A tryptophan near the N-terminus of this bacterial CMP deaminase marked one end of the site, a helix face mixing charged and hydrophobic side chains. The binder was a helical 67-residue miniprotein.

Target: MSKWHQRYIDLAHTVASWSKDPSTKVGAVIVSPNREVLSTGYNGFPRGMIDRPDWYADREFKHKHVVHAEANAILNAARYGVRLQGCTLYVTHPPCPSCARTIAQAGIEFVVYDIPTDEGFKERWPLQTMKEAFTLYNLQTSELTPLSL

Starting binder: SEAERAYRRERLRARREHPAELARLLRRALSVPILAAPALRRRYQRELEEALARFFPPSPDDPDDDD

The predicted pose of the binder on its target:
Amino acid sequence: MSKWHQRYIDLAHTVASWSKDPSTKVGAVIVSPNREVLSTGYNGFPRGMIDRPDWYADREFKHKHVVHAEANAILNAARYGVRLQGCTLYVTHPPCPSCARTIAQAGIEFVVYDIPTDEGFKERWPLQTMKEAFTLYNLQTSELTPLSL
Amino acid sequence: SEAERAYRRERLRARREHPAELARLLRRALSVPILAAPALRRRYQRELEEALARFFPPSPDDPDDDD
């Protein structure tokens, strides 16, 4: 495994720390083939929306209105006219199928993701179904070994 | 092994120790449009790359990829 995959995942975790979500912090970093960081994103409410703590604490409200880190990273690149064809997306959590489709449509070719160490994550998230979606969408994916003990 | 566990602990620690510096480096690296100042963009991107290499060293068991 490339040491640079691990470094960009570490950077993605730093980006995740900027999320206002008190329970789930997700970070994403998009990197060119030349090791240039082209965009970052973390999960959060859309631009201009107030980041009220009680809205993040309300699970139903949060899930309805939050933008995923992957989508934010892609859309931040789009806002500045940055081409993502052939890039690698590094993300702290496996992308859901909806985000995987968005990643594919952005022209991103490679996805490197980390796995949360919370055992409940594996039970609540159908990782095998997510991996099947990655294959269907022709995304090349790499799963990193969790750093937590 | 204990070396692997120690390395993992150090990387988890490093993720938390540099957020302000990484934020500054990212802001600079992402602020320069490629067409406006390509030399400055390459410099800021290289500085970010060098910081990542410094803050997140490779595993002791896999040192074969020099920067």

Nothing was tested at the bench; all structures and binding effects were computed. Mutations were always in the binder, and the residues they touched belong to the target. Each mutant was built on, and compared with, the running best.

## Mutant 1

Leu26→Ile changed a second-helix residue nestled against the target's Leu11, Trp18, Val37 and Thr40. Glu49→Asp shortened a third-helix residue that touched Trp4 and paired with Arg35. The mutant was predicted to bind about equally well, so the starting design stayed. Ile26 kept only Leu11 and Trp18, while Asp49 traded its salt bridge for a hydrogen bond to the target's Tyr8, perhaps offsetting the losses.

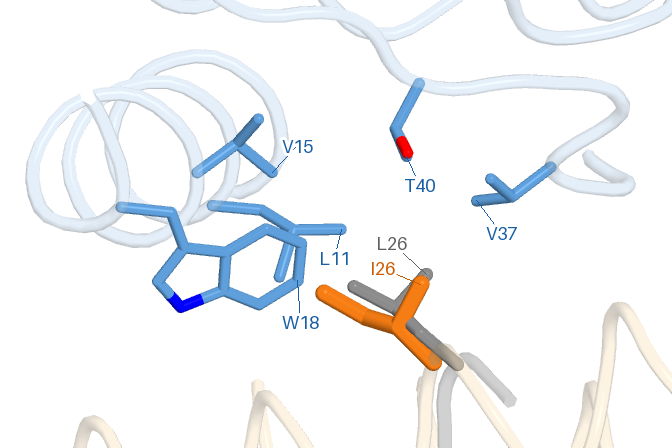
Leu26→Ile near Leu11, Trp18, Val37 and Thr40, with the old side chain gray, the new one orange and target residues blue. These views use one predicted model apiece and draw its polar contacts as dashes; the description keeps to bonds found in a majority of the models.

## Mutant 2

Leu26→Met came with Arg15→Trp, in the first helix. Arg15 had formed salt bridges with Asp10 and Asp114, touched His13 and hydrogen-bonded to Thr14 through backbone. This pair was predicted to bind far worse, with no reliable placement. Removing a positive charge from between acidic residues was a plausible cause.

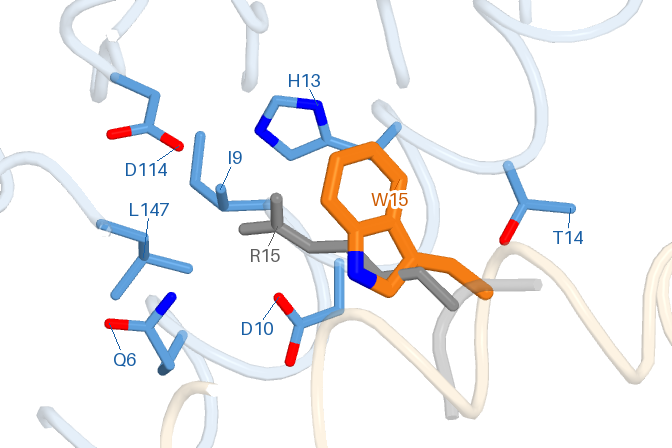
Arg15→Trp near Asp10, His13, Thr14 and Asp114.

## Mutant 3

Arg8→Tyr and Arg11→Phe put rings on the first helix, where Arg8 had touched Leu147, and Arg11 had touched Gln6 and paired with Asp10. The result was predicted to bind much more weakly, and its position was uncertain. Phenylalanine cannot form a salt bridge, though either ring may have been responsible.

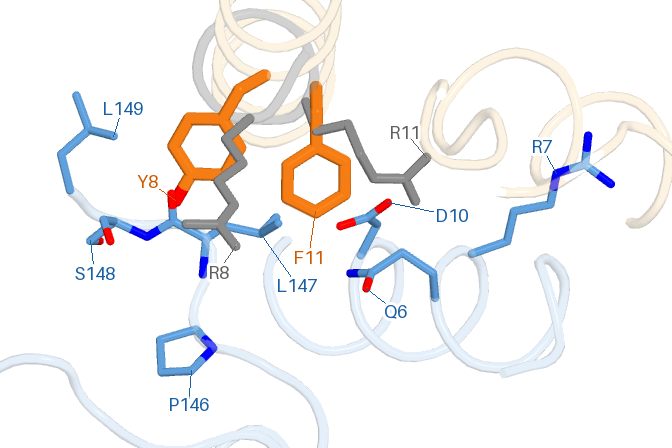
Arg8→Tyr and Arg11→Phe near Gln6, Asp10 and Leu147, overlaid on the earlier pose.

## Mutant 4

Arg8→Ala trimmed the side chain resting on Leu147, and Ile34→Pro altered a loop residue without steady target contact. Predicted to bind better, this became the running best. Ala8 still touched Leu147, suggesting that a methyl group sufficed. Pro34 made no steady contact here but may have stiffened the loop.

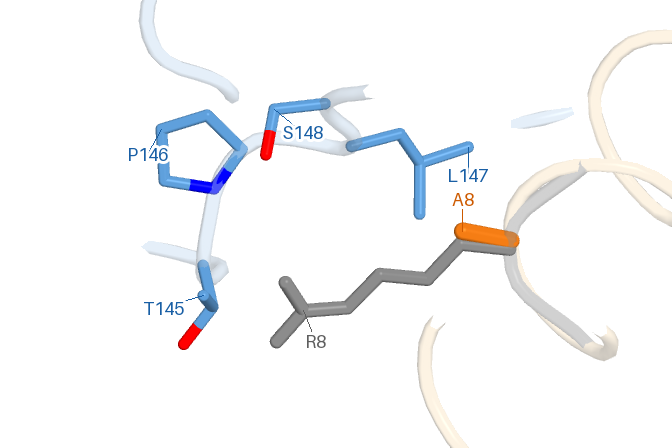
Arg8→Ala beside Pro146, Leu147 and Ser148.

## Mutant 5

Leu12→Tyr enlarged a first-helix residue touching Leu147 and Leu149, and Leu52→Trp a third-helix residue lying against the target's Trp4, Tyr8 and Leu11. Together they were predicted to bind far more weakly. Tyr12 kept only Leu149. Trp52 left Trp4 and Leu11, touching Arg7 and Tyr8 and hydrogen-bonding to Arg7's backbone. The rings probably fitted these hydrophobic patches less well than leucine.

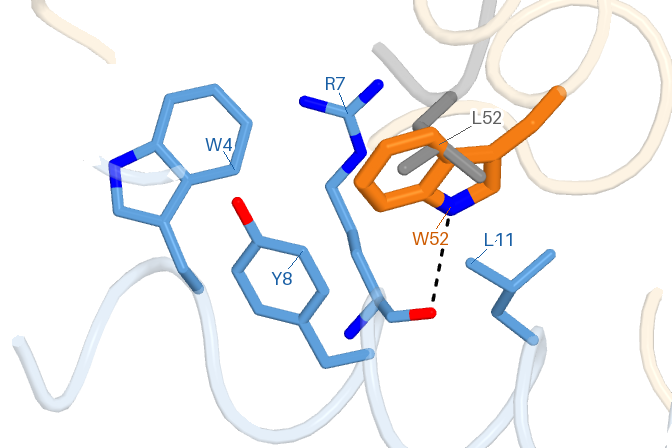
Leu52→Trp among Trp4, Arg7, Tyr8 and Leu11.

## Mutant 6

Leu30→Gln and Leu48→Phe changed residues in the second and third helices that both touched Val37, with Leu30 also reaching Leu38. The mutant was predicted to bind worse. Phe48 retained Val37, but Gln30 exchanged its packing for a hydrogen bond to Leu38's backbone, possibly a poor trade on a greasy surface. The binder's Arg15 also lost Asp114.

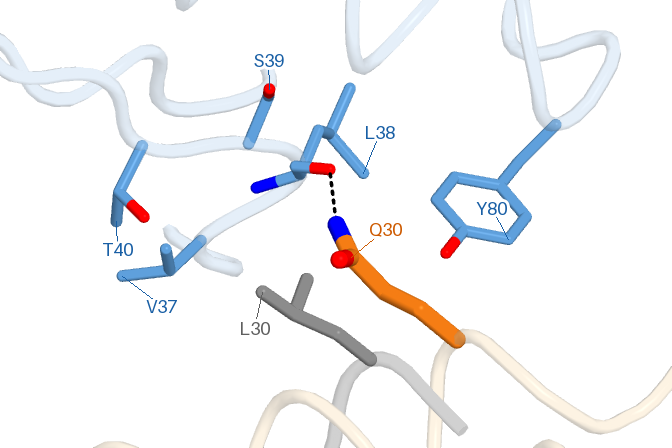
Leu30→Gln near Val37, Leu38 and Tyr80.

## Mutant 7

Leu26→Tyr, at the Leu11 and Trp18 patch, accompanied Phe56→Asn in the binder's tail. Phe56 had lain against Arg7 and Asp10, with a backbone hydrogen bond to Arg7. This combination was predicted to bind much worse and gave no dependable pose. Crowding at 26 or lost aromatic packing at 56 could explain it.

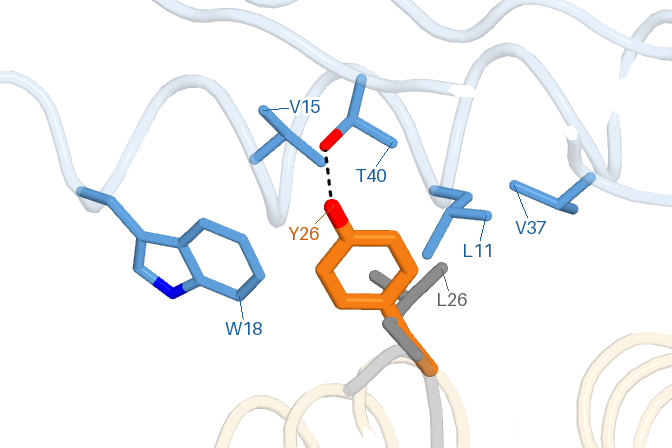
Leu26→Tyr near Leu11, Trp18, Val37 and Thr40.

## Mutant 8

Leu26→Ile returned with Leu22→Tyr, at a second-helix position touching Leu11 and Thr14. The pair was predicted to bind far more weakly and could not be placed with confidence. Since mutant 1 had tolerated Ile26, suspicion fell on Tyr22, whose hydroxyl may have been awkward to bury.

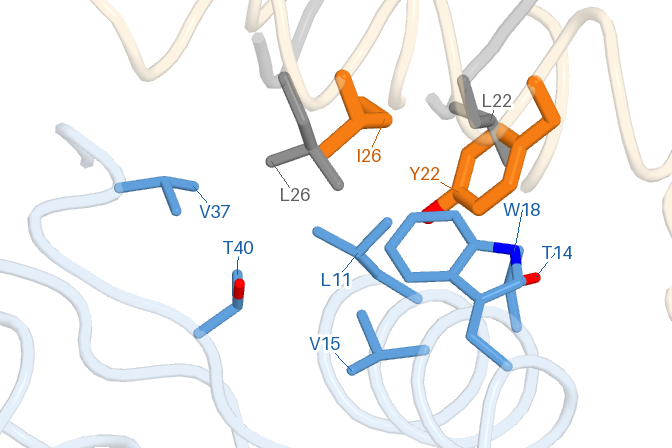
Leu22→Tyr and Leu26→Ile near Leu11, Thr14 and Trp18, overlaid on the earlier pose.

## Mutant 9

Leu22→Phe offered Leu11 and Thr14 a plain ring, while Ala37→Asn changed a binder loop residue lacking steady contact. This mutant was predicted to bind more tightly and became the running best. Phe22 kept the same partners, Asn37 stayed clear of the target, and the binder's Leu30 gained Tyr80. Fuller packing or a better loop shape may have helped; the contacts did not settle which.

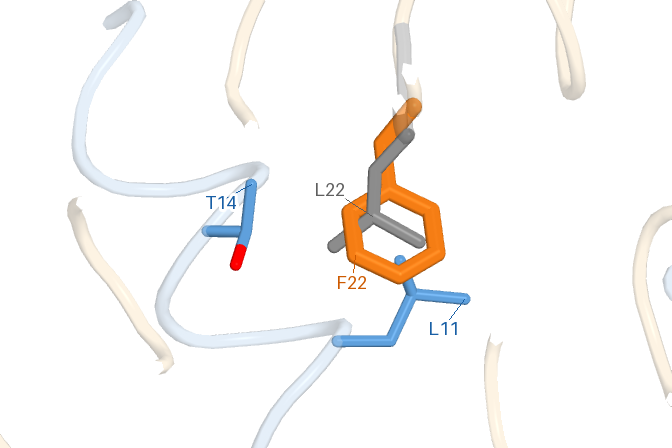
Leu22→Phe against Leu11 and Thr14.

## Mutant 10

Leu12→Tyr, beside Leu147 and Leu149, was paired with Gln45→His in the third helix. Gln45 had touched Glu36 and hydrogen-bonded to Val37's backbone. The design was predicted to bind far worse, with no trustworthy pose. Tyr12 was again suspect, although histidine might also have missed that hydrogen bond.

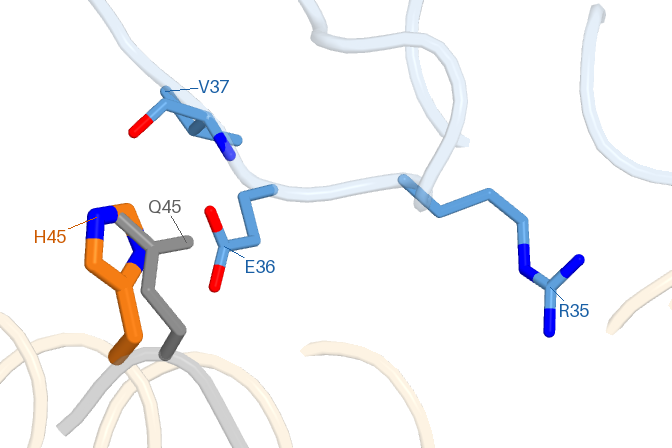
Gln45→His near Arg35, Glu36 and Val37.

## Mutant 11

Arg5→Glu reversed a first-helix charge next to Leu149, and Gln45→Ile replaced the amide bonded to Val37's backbone. Predicted to bind much more weakly, the mutant had no settled placement. Isoleucine's side chain cannot hydrogen-bond, and glutamate may have been unwelcome near the target's C-terminus.

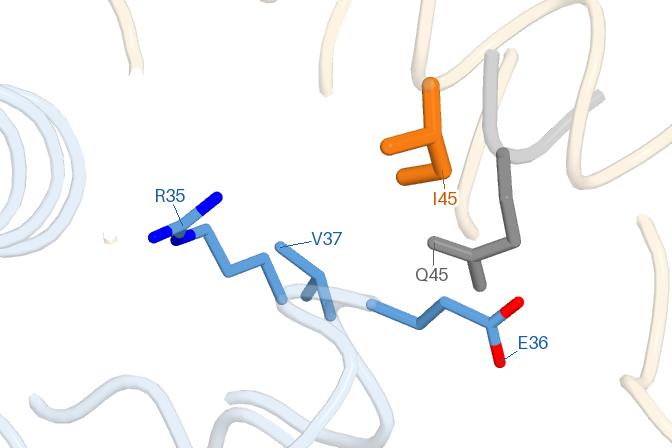
Gln45→Ile near Arg35, Glu36 and Val37.

## Mutant 12

Tyr7→Ala removed a hydrogen-bond partner of Gln6, and Leu52→Gln put a polar group against the target's Trp4, Tyr8 and Leu11. These were predicted to bind far worse together, leaving the pose unresolved. Glutamine likely suited that hydrophobic patch poorly, but Ala7 could have contributed.

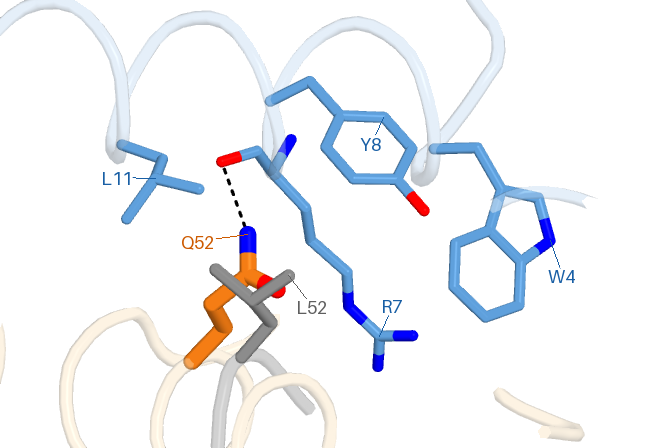
Leu52→Gln among Trp4, Arg7, Tyr8 and Leu11.

## Mutant 13

Ala8→Leu and Leu12→Tyr enlarged residues that both touched Leu147, with Leu12 also on Leu149. The mutant was predicted to bind much worse. Leu8 still met Leu147, but Tyr12 had no steady contact. Tyrosine here had again accompanied a steep decline, suggesting a poor fit, although it was never tried alone.

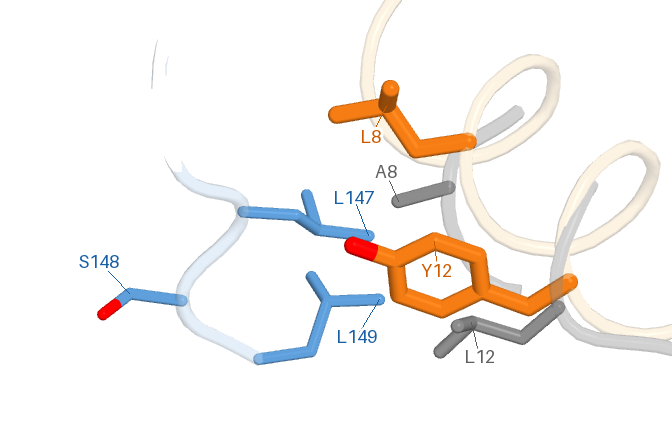
Ala8→Leu and Leu12→Tyr beside Leu147, Ser148 and Leu149.

## Mutant 14

Ala8→Arg and Phe22→Leu restored the starting residues facing Leu147 and the Leu11/Thr14 patch, respectively. This double reversion was predicted to bind far more weakly. Arg8 touched Leu147, Leu22 only grazed Thr14, and the binder's Leu12 lost Leu149. The long arginine may have disturbed packing against the target's tail.

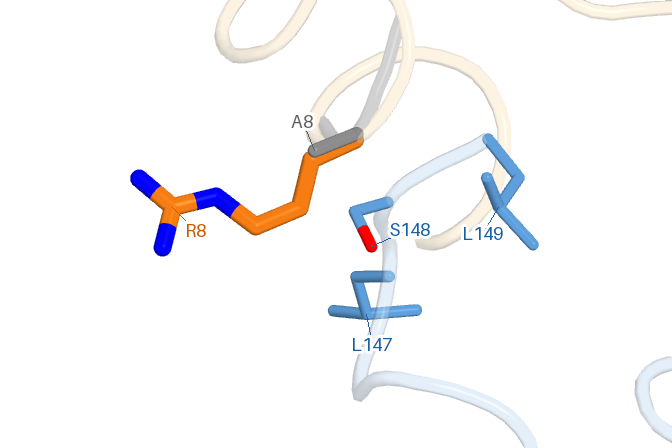
Ala8→Arg beside Leu147, Ser148 and Leu149.

## Mutant 15

Phe22→Leu, again at Leu11 and Thr14, came with Pro19→Gly, where proline had brushed Thr14 and Trp18. The mutant was predicted to bind about as tightly as the running best, which stayed. Both new residues made only slight contact. Phe22 thus looked dispensable, pointing toward Arg8 in mutant 14, unless Gly19 compensated here.

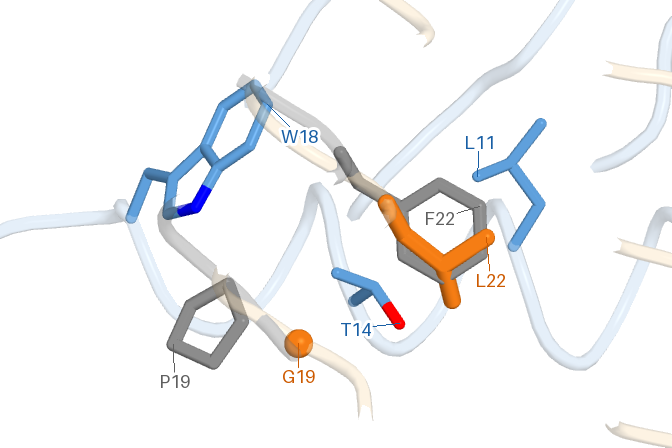
Phe22→Leu and Pro19→Gly near Leu11, Thr14 and Trp18.

## Mutant 16

Arg11→Lys changed a residue that paired with Asp10 and touched Gln6 and Leu147, while Gln45→Tyr put a ring beside Glu36 and Val37. The pair was predicted to bind far worse. Lys11 kept only its salt bridge, and Tyr45 retained glutamine's contacts. The binder shifted, with Ala8 and Leu12 losing Leu147, so arginine's broader reach may have helped seat the first helix.

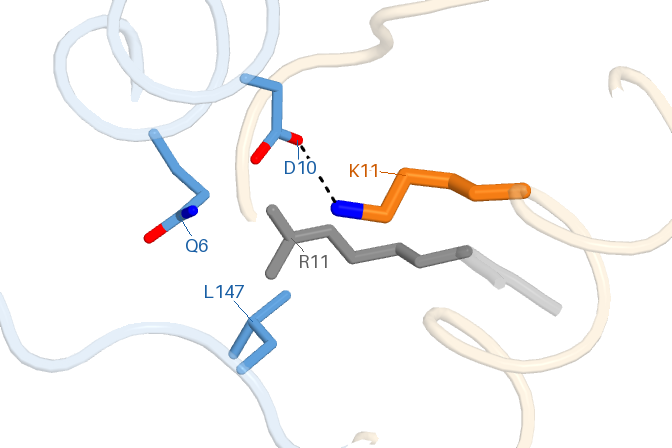
Arg11→Lys near Gln6, Asp10 and Leu147, with the old binder overlaid on the new pose.

## Mutant 17

Arg15→Leu removed the charge bridging Asp10 and Asp114, and Pro63→Tyr changed a tail residue that skimmed Lys3. Predicted to bind much more weakly, this mutant lacked a credible pose. The missing salt bridges seemed the likelier cause, given how little Pro63 had touched.

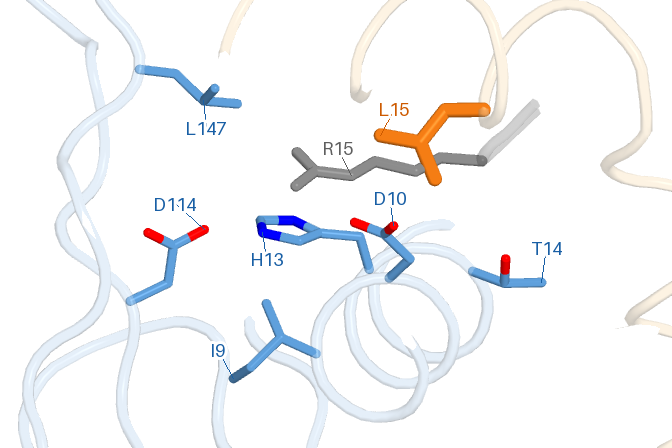
Arg15→Leu near Asp10, His13, Thr14 and Asp114.

## Mutant 18

Arg15→Leu, facing the same aspartates, was combined with Ala53→Glu, at a position lightly touching Trp4 and Arg7. The mutant was predicted to bind far worse, again without a reliable placement. Every replacement of Arg15 had fared this way despite different partner mutations, implicating its charge.

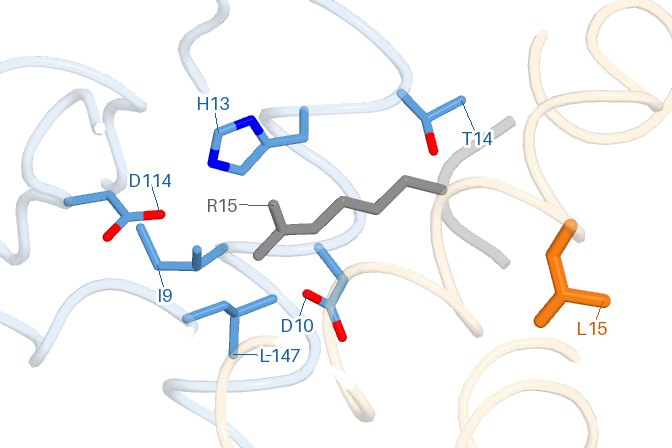
Arg15→Leu near Asp10, His13 and Asp114, overlaid on the earlier pose.

## What the target wants

The overall best was mutant 9, carrying Arg8→Ala, Leu22→Phe, Ile34→Pro and Ala37→Asn. It was predicted to bind far better than the start, with a confidently modelled interface in which Pro34 also touched the target's Val82.

Final binder: SEAERAYARERLRARREHPAEFARLLRRALSVPPLANPALRRRYQRELEEALARFFPPSPDDPDDDD

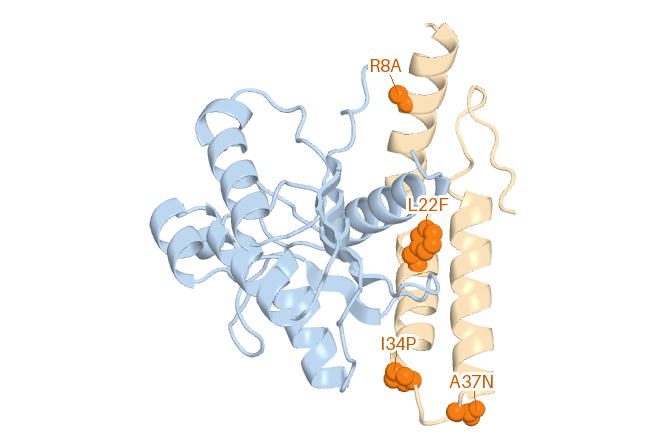
The final complex, with the target pale blue, the binder pale orange and side chains differing from the start as orange spheres.

Because mutations came in pairs, preferences at single positions remained inferences. The predictions favored arginines at binder positions 11 and 15 against the target's Asp10, with Arg15 also reaching Asp114. Against the target's C-terminal leucines, they favored a small residue at 8 and leucine at 12.

Along the target's first helix, they favored hydrophobic side chains: phenylalanine or leucine at 22, leucine or isoleucine at 26, leucine at 52 and phenylalanine at 56. The target's Val37 suited leucines at 30 and 48, with Gln45 hydrogen-bonding to its backbone.

The predictions argued against replacing Arg11, Arg15 or Gln45, putting polar side chains at 30, 52 or 56, and adding bulk at 8. They also disfavored tyrosine at 12, 22 or 26 and tryptophan at 52.